The target is a MarR family EPS-associated transcriptional regulator from *Rhodoferax antarcticus*.

Target sequence: MNQPQLSPLHEETHLKVLRLLEGNPRLSQREVSEALGVSLGKTNFCFKALVDKGLIKVQSFRKSQNKLAYAYLLTPVGIAEKSALTARFLKRKMVEYEHLQAEIAVLQLEVSGEPASEKP

Starting binder sequence: SEEDERRSLFYQSLGSLFLDEAEEAAAERGGPLTEAEKKAFHLRFQREFGYSAEQAEELYPEYLEFLAQ

Computed backbone of the complex, before any changes:
């Protein structure tokens, strides 16, 4: 059964979350939300999706004598998916870069052809 | 089961998240939330995140435990 295609923005958010958690699994959802500039609700939606897919798992740890905190650990499947997302995201960004370079070259020619250099 | 444990731990992490958000809201309002306000905040917050009424009710006792610390 085919899943609905994730938007490029959703895939980008998934990758960024996986990167942050790989670097520090003890980041809270609020800290991830702030790091990415994404709303807390959207961050939670992403975390829930990653847990539901088995890409991350939750682990509790003691923050203080009477307070637990939670870590979000990448699973082996999550590490593999992060690599796959990285490759797809890189390929998409390289295409965007090539298009941007072409646009800049056109604009540069227009600017250099616009000066009143033909006037004495 | 492992799946039940994973789901339970995620819900516990949500309780901690909701507590942090409620504490920030109380600070912005200049004082502690009443019990009725805590329940309303908890339900509104979970609806904004798209959790069902059953999931929200499951999480509310854990939320109260965090607030009672």
């Amino acid at each position: 059964m085919n899943q609905p295609q994730l938007s490029p923005l959703h895939e980008e958010t998934h990758l960024k979350v996986l990167r942050l958690l790989e670097g520090n699994p003890r980041l809270s959802q609020r800290e991830v939300s702030e790091a990415l500039g994404v709303s807390l609700g959207k961050t939670n939606f992403c975390f829930k999706a990653l847990v539901d897919k088995g890409l991350i798992k939750v682990q509790s740890f003691r923050k203080s004598q009477n307070k637990l905190a939670y870590a979000y650990l990448l699973t082996p499947v999550g590490i593999a998916e992060k690599s796959a997302l990285t490759a797809r995201f890189l390929k998409r960004k390289m295409v965007e870069y090539e298009h941007l370079q072409a646009e800049i070259a056109v604009l540069q020619l227009e600017v250099s052809g616009e000066p009143a250099s033909e006037k004495p | 089961s492992e799946e039940d444990e994973r789901r339970s731990l995620f819900y516990q992490s949500l309780g901690s998240l909701f507590l942090d958000e409620a504490e920030e809201a109380a600070a912005e309002r200049g004082g502690p939330l009443t019990e009725a306000e805590k329940k309303a905040f908890h339900l509104r917050f979970q609806r904004e995140f798209g959790y069902s009424a059953e999931q929200a009710e499951e999480l509310y006792p854990e939320y109260l435990e965090f607030l009672a610390q």

All structures and binding outcomes here are computed predictions, not measurements.

The first variant puts phenylalanine in place of Leu9, valine in place of Phe10 and arginine in place of Glu21 in the starting binder, the initial baseline. Phe10 rests against the target's Phe47, Lys48, Val51 and Val58; Leu9 meets target Val58, and Glu21 target Leu40. The edits are predicted to impair binding, with no reliable placement on the target. Valine may be too small for this largely nonpolar patch.

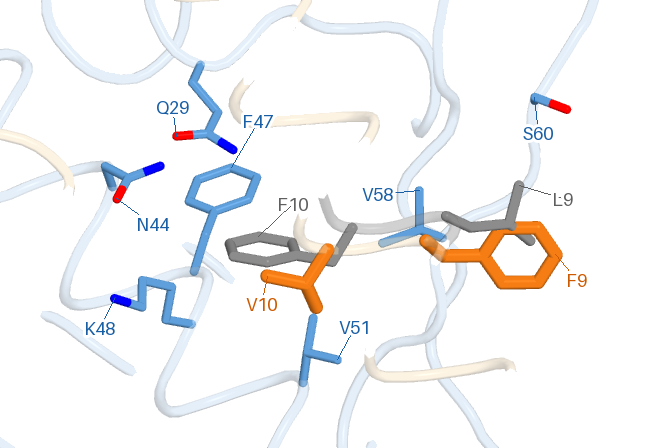
Phenylalanine in place of Leu9 and valine in place of Phe10 (old side chains gray, new orange), near target Phe47 and Val58 (blue). In every panel, a dashed line is a polar contact in that particular model; only those that persist from model to model count as bonds in the text.

Next come phenylalanine in place of Leu14, isoleucine in place of Leu17 and tyrosine in place of Phe49. Leu14 grazes the target, Leu17 touches its Gln29 and Leu40, and Phe49 its Leu40, Gly41 and Asn44. This is a poorer predicted binder, modelled too uncertainly to show why.

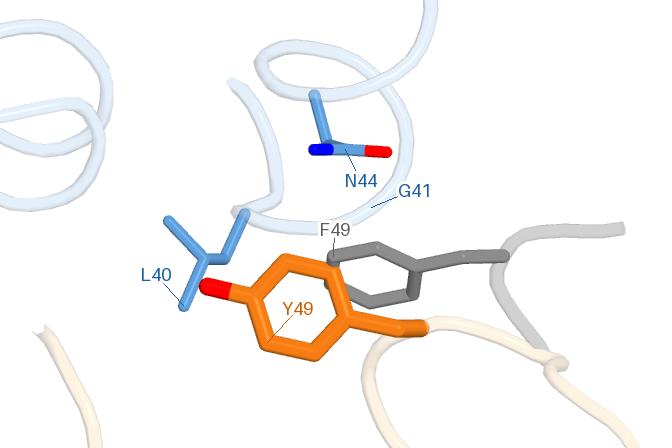
Tyrosine in place of Phe49, near target Leu40, Gly41 and Asn44.

Methionine in place of Phe10 removes the ring from the nonpolar patch, while alanine in place of Gln12 shortens a neighbor of target Tyr70. The pair is predicted to impair binding. No dependable complex emerges, perhaps because both edits give up packing surface.

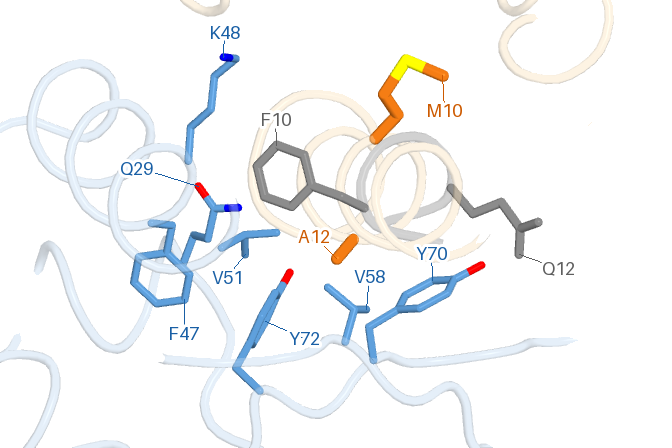
Methionine in place of Phe10 and alanine in place of Gln12, overlaid on the baseline near target Phe47 and Tyr70.

Another variant has tyrosine in place of Phe10, on the same patch, and glutamate in place of Leu17, beside target Gln29 and Leu40. It is a far better predicted binder and becomes the baseline. Tyr10 keeps the ring's contacts and adds hydrogen bonds to target Gln29 and Asn44. Glu17 lies against target Ser28 and Gln29 and hydrogen-bonds to the backbone of target Gln29 and Arg30. Backbone NH groups near the start of a helix suit a carboxylate, which may explain the gain, though neither edit is tested alone. Elsewhere, binder Glu48 gains a salt bridge to target Arg30, and binder Gln12 a hydrogen bond to target Tyr70.

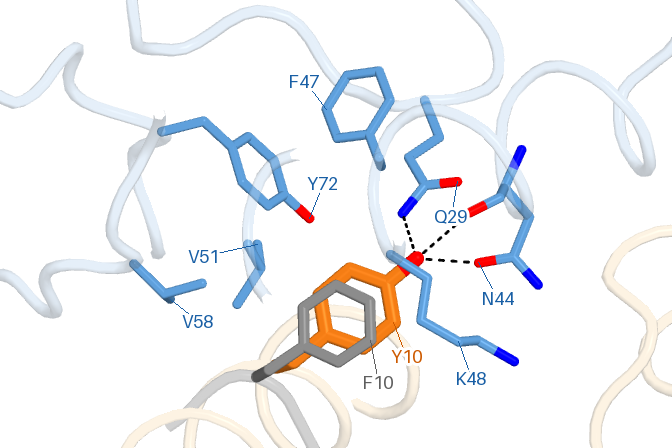
Tyrosine in place of Phe10, near target Gln29, Asn44 and Phe47.

This baseline receives asparagine in place of Gln12, aspartate in place of Glu21 and arginine in place of Phe49. Gln12 bonds to target Tyr70, Glu21 pairs with target Arg30, and Phe49 contacts target Gln29, Leu40 and Asn44. The combination is predicted to impair binding severely, leaving no trustworthy structure to interpret.

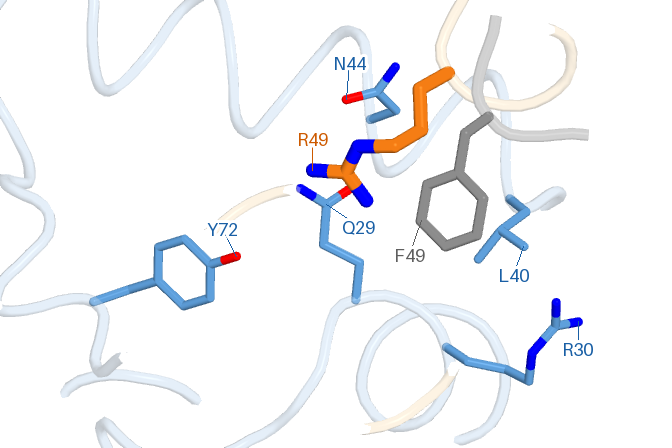
Arginine in place of Phe49, overlaid on the baseline near target Arg30 and Leu40.

A related variant has only asparagine in place of Gln12, by target Tyr70, and arginine in place of Phe49, by target Leu40. It too is a far poorer predicted binder with an unsettled position, so the loss does not require Asp21.

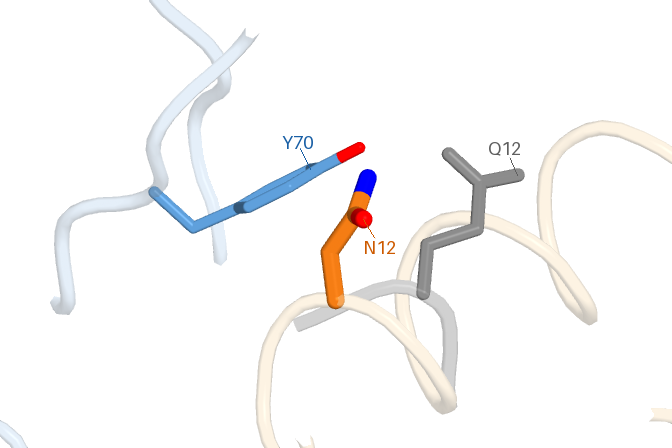
Asparagine in place of Gln12, overlaid on the baseline near target Tyr70.

Arginine in place of Tyr10, leucine in place of Glu17 and histidine in place of Phe49 all alter neighbors of target Gln29. They are predicted to impair binding greatly. The geometry is uncertain, but losing both the ring at position 10 and Glu17's hydrogen bonds is plausibly costly.

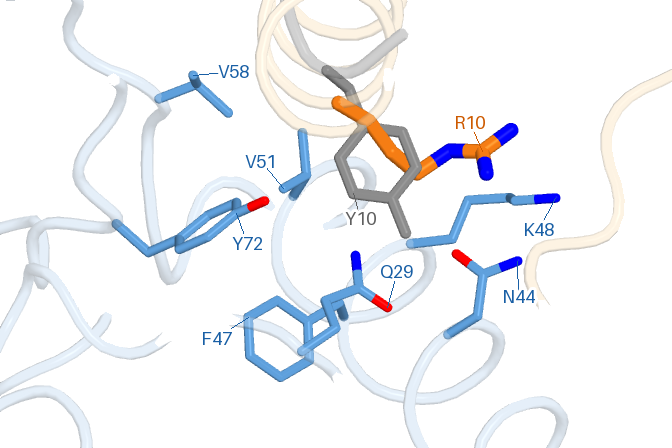
Arginine in place of Tyr10, overlaid on the baseline near target Phe47 and Lys48.

The next edits are tryptophan in place of Tyr10, arginine in place of Glu48 and methionine in place of Phe49. Tyr10 covers the nonpolar patch, Glu48 pairs with target Arg30, and Phe49 touches target Leu40. The result is a much poorer predicted binder without a credible fit. Tryptophan may crowd the patch, and Arg48 may repel target Arg30.

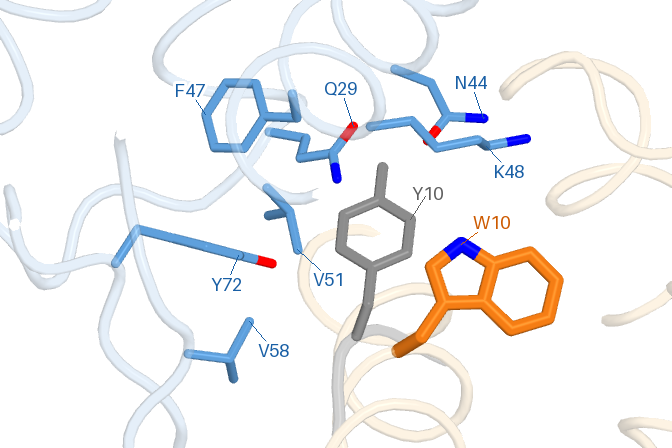
Tryptophan in place of Tyr10, overlaid on the baseline near target Phe47 and Val51.

Along the first helix come phenylalanine in place of Tyr11, glutamate in place of Ser13 and tryptophan in place of Glu21. Tyr11 skims target Lys48, Ser13 hydrogen-bonds to target Tyr72, and Glu21 pairs with target Arg30. These edits are predicted to impair binding sharply. The contacts are unresolved, although tryptophan cannot keep the salt bridge.

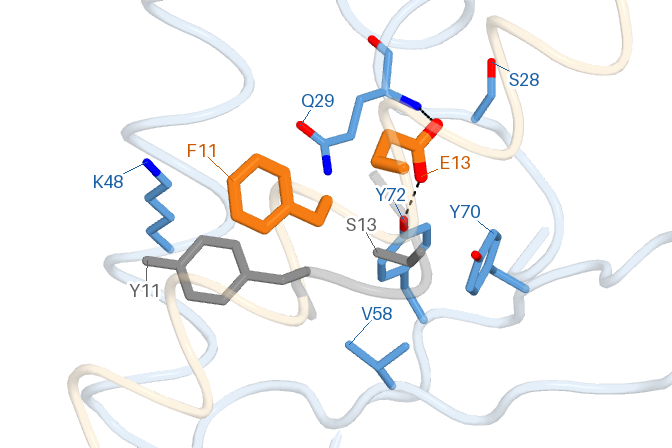
Glutamate in place of Ser13 and phenylalanine in place of Tyr11, near target Lys48, Tyr70 and Tyr72.

Tryptophan in place of Leu9, phenylalanine in place of Gln12 and tyrosine in place of Ser13 change residues facing target Val58, Tyr70 and Tyr72. This far poorer predicted binder cannot be placed reliably. There may be too little room for rings, particularly where serine sits.

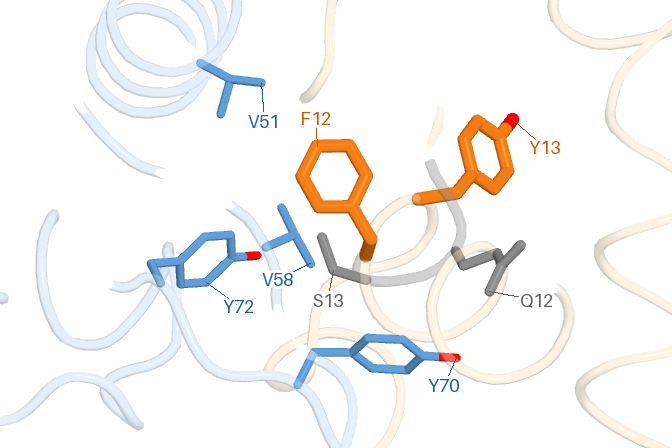
Phenylalanine in place of Gln12 and tyrosine in place of Ser13, overlaid on the baseline near target Tyr70 and Tyr72.

Tyrosine in place of Leu9, asparagine in place of Glu23 and tyrosine in place of Phe49 alter partners of target Val58, Lys67 and Leu40, respectively. The variant is a poorer predicted binder. Both tyrosines retain the earlier contacts, while Asn23 loses the salt bridge to target Lys67, a possible cause.

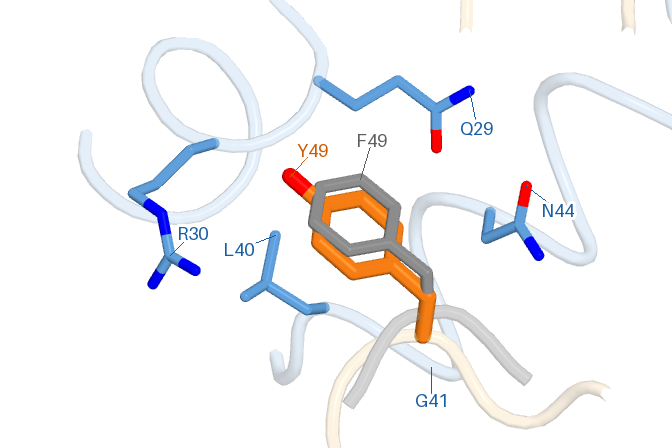
Tyrosine in place of Phe49, near target Gln29, Leu40 and Asn44.

Asparagine in place of Gln12 and aspartate in place of Glu21 shorten the side chains reaching target Tyr70 and Arg30. Together they are predicted to impair binding. Asn12 still touches the tyrosine but loses its hydrogen bond; Asp21 keeps the salt bridge but loses its packing. Reach may matter at either site. The earlier variant that also carries Arg49 fares worse, suggesting that arginine is costly on this baseline.

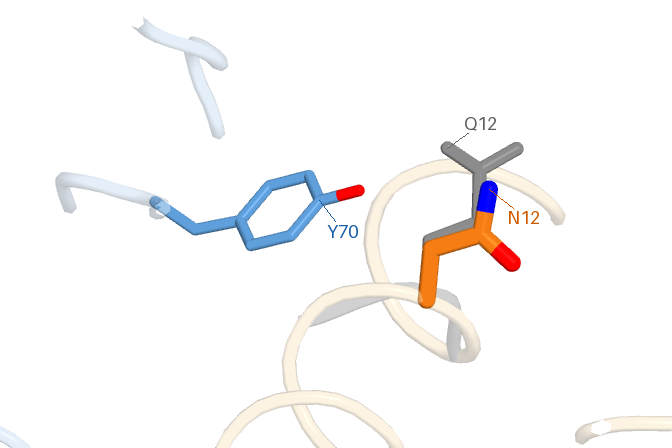
Asparagine in place of Gln12, beside target Tyr70.

Another combination is methionine in place of Leu14, aspartate in place of Glu21 and tyrosine in place of Phe49. Leu14 brushes target Gln29 and Asn44, Phe49 contacts both, and Glu21 lies along target Arg30. This is a poorer predicted binder. Met14 stays peripheral, Asp21 again loses packing, and Tyr49 loses contact with target Gln29 and its backbone's hydrogen bond to target Asn44. Any of these losses could contribute.

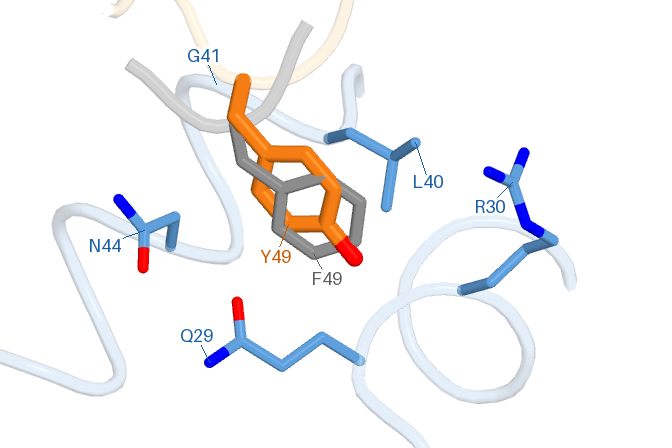
Tyrosine in place of Phe49, with target Gln29, Arg30, Leu40 and Asn44.

Valine in place of Leu9 and serine in place of Tyr10, both on the nonpolar patch, accompany histidine in place of the peripheral Leu14. They are predicted to impair binding severely. The arrangement is doubtful, and the smaller side chains probably cover the patch poorly.

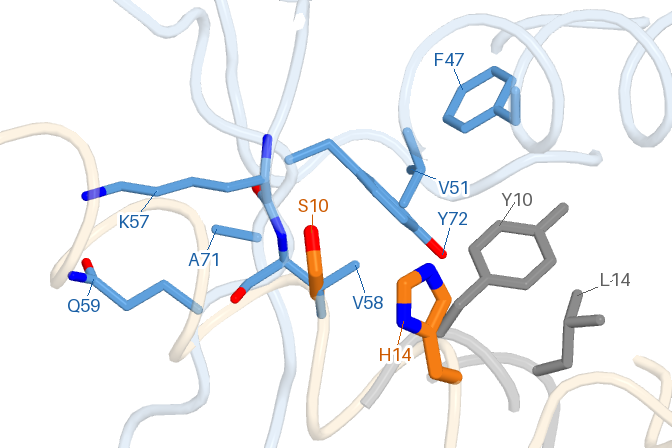
Serine in place of Tyr10 and histidine in place of Leu14, overlaid on the baseline near target Phe47 and Val58.

Next are phenylalanine in place of Arg6, isoleucine in place of Leu9 and leucine in place of Glu17. Arg6 grazes target Val51, Leu9 meets target Val58, and Glu17 bonds to the target's backbone. The variant is a much poorer predicted binder, with no settled orientation. Leucine's side chain cannot accept hydrogen bonds, which may account for part of the loss.

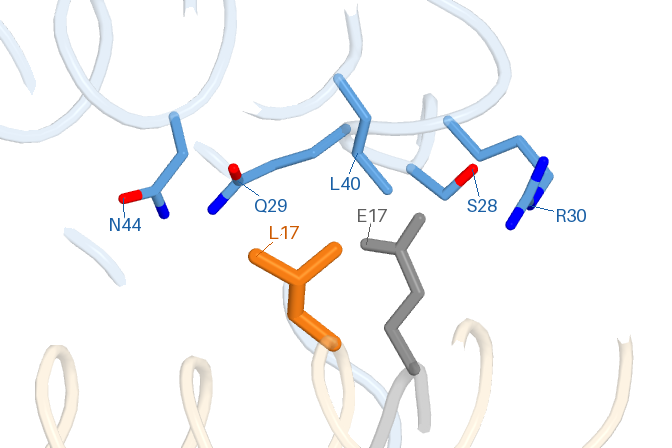
Leucine in place of Glu17, near target Ser28, Gln29 and Arg30.

Phenylalanine in place of Tyr10 is combined with arginine in place of Phe49 and arginine in place of Glu65. Tyr10 hydrogen-bonds to target Gln29 and Asn44, Phe49 touches these and target Leu40, and Glu65 has no lasting target contact. The edits are predicted to improve binding greatly, and all enter the baseline. Phe10 rests on target Phe47 and Lys48 without the hydroxyl's bonds, while binder Tyr51 gains a hydrogen bond to target Asn44. Arg49 preserves contact with target Leu40 and Asn44 but approaches the similarly charged target Arg30. These contacts do not readily explain the gain. Given its earlier showing, the effect of Arg49 seems to depend on the accompanying residues.

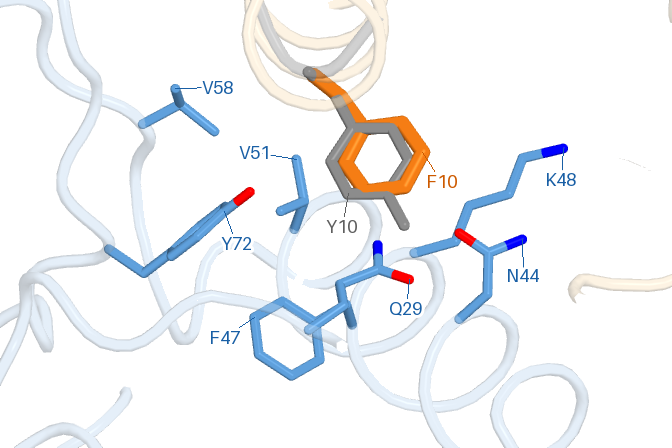
Phenylalanine in place of Tyr10, near target Asn44, Phe47 and Lys48.

The new baseline takes lysine in place of Arg7, asparagine in place of Gln12 and methionine in place of Leu33. Of these, only Gln12 steadily contacts the target, at Tyr70. This is a better predicted binder and becomes the baseline. Asn12 touches target Tyr70 without a hydrogen bond, Lys7 and Met33 make no persistent target contact, and binder Phe10 regains target Val58. The lost bond appears dispensable here, but the source of the gain is unclear.

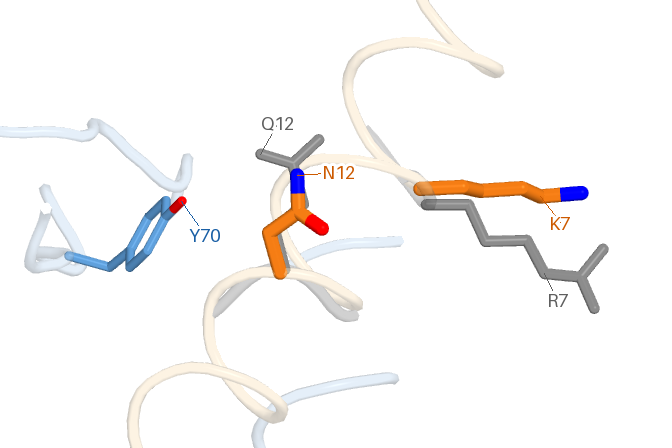
Asparagine in place of Gln12 and lysine in place of Arg7, with target Tyr70.

Alanine in place of Asn12 and aspartate in place of Ser16 change neighbors of target Tyr70, while alanine in place of Glu21 changes a partner of target Arg30. They are predicted to impair binding sharply, and no convincing complex results. Losing the salt bridge or setting a charge against the tyrosine could be responsible.

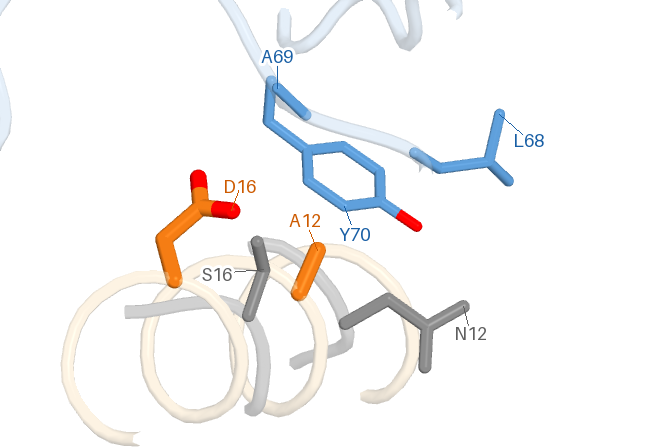
Aspartate in place of Ser16 and alanine in place of Asn12, overlaid on the baseline near target Leu68, Ala69 and Tyr70.

The best design overall, a far better predicted binder than the start, carries the new residues Lys7, Asn12, Glu17, Met33, Arg49 and Arg65.

Its sequence: SEEDERKSLFYNSLGSEFLDEAEEAAAERGGPMTEAEKKAFHLRFQRERGYSAEQAEELYPEYLRFLAQ

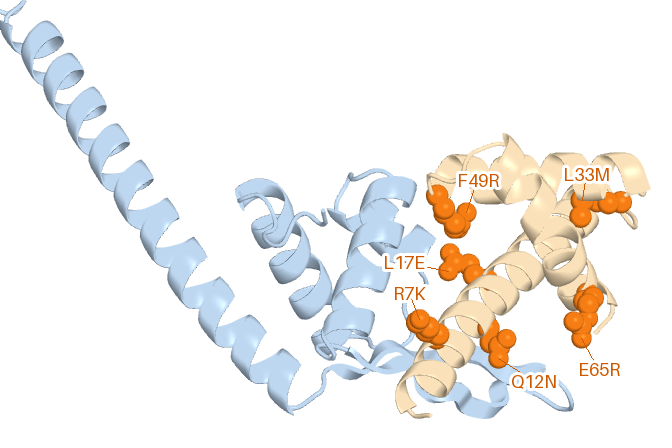
The final complex, with the target pale blue, the binder pale orange and side chains that differ from the start as orange spheres.

The predictions favor a binder helix that covers the target's Phe47, Lys48, Val51 and Val58 with phenylalanine or tyrosine at position 10, supported by Leu9. Compact polar side chains at binder positions 12, 13 and 16 suit the surface around target Tyr70 and Tyr72. Acidic binder residues carry much of the rest: Glu17 meets the backbone of target Gln29 and Arg30, Glu21 and Glu48 pair with target Arg30, and Asp20 and Glu23 with target Lys67. Binder position 49 covers target Leu40 and Asn44, with arginine favored only in designs that also have Phe10 and Arg65.

The predictions disfavor nonaromatic residues or tryptophan at binder position 10, larger residues at 13, tyrosine at 49, and shortening or removing the interface glutamates. Because every variant combines edits, these preferences are inferred from combinations.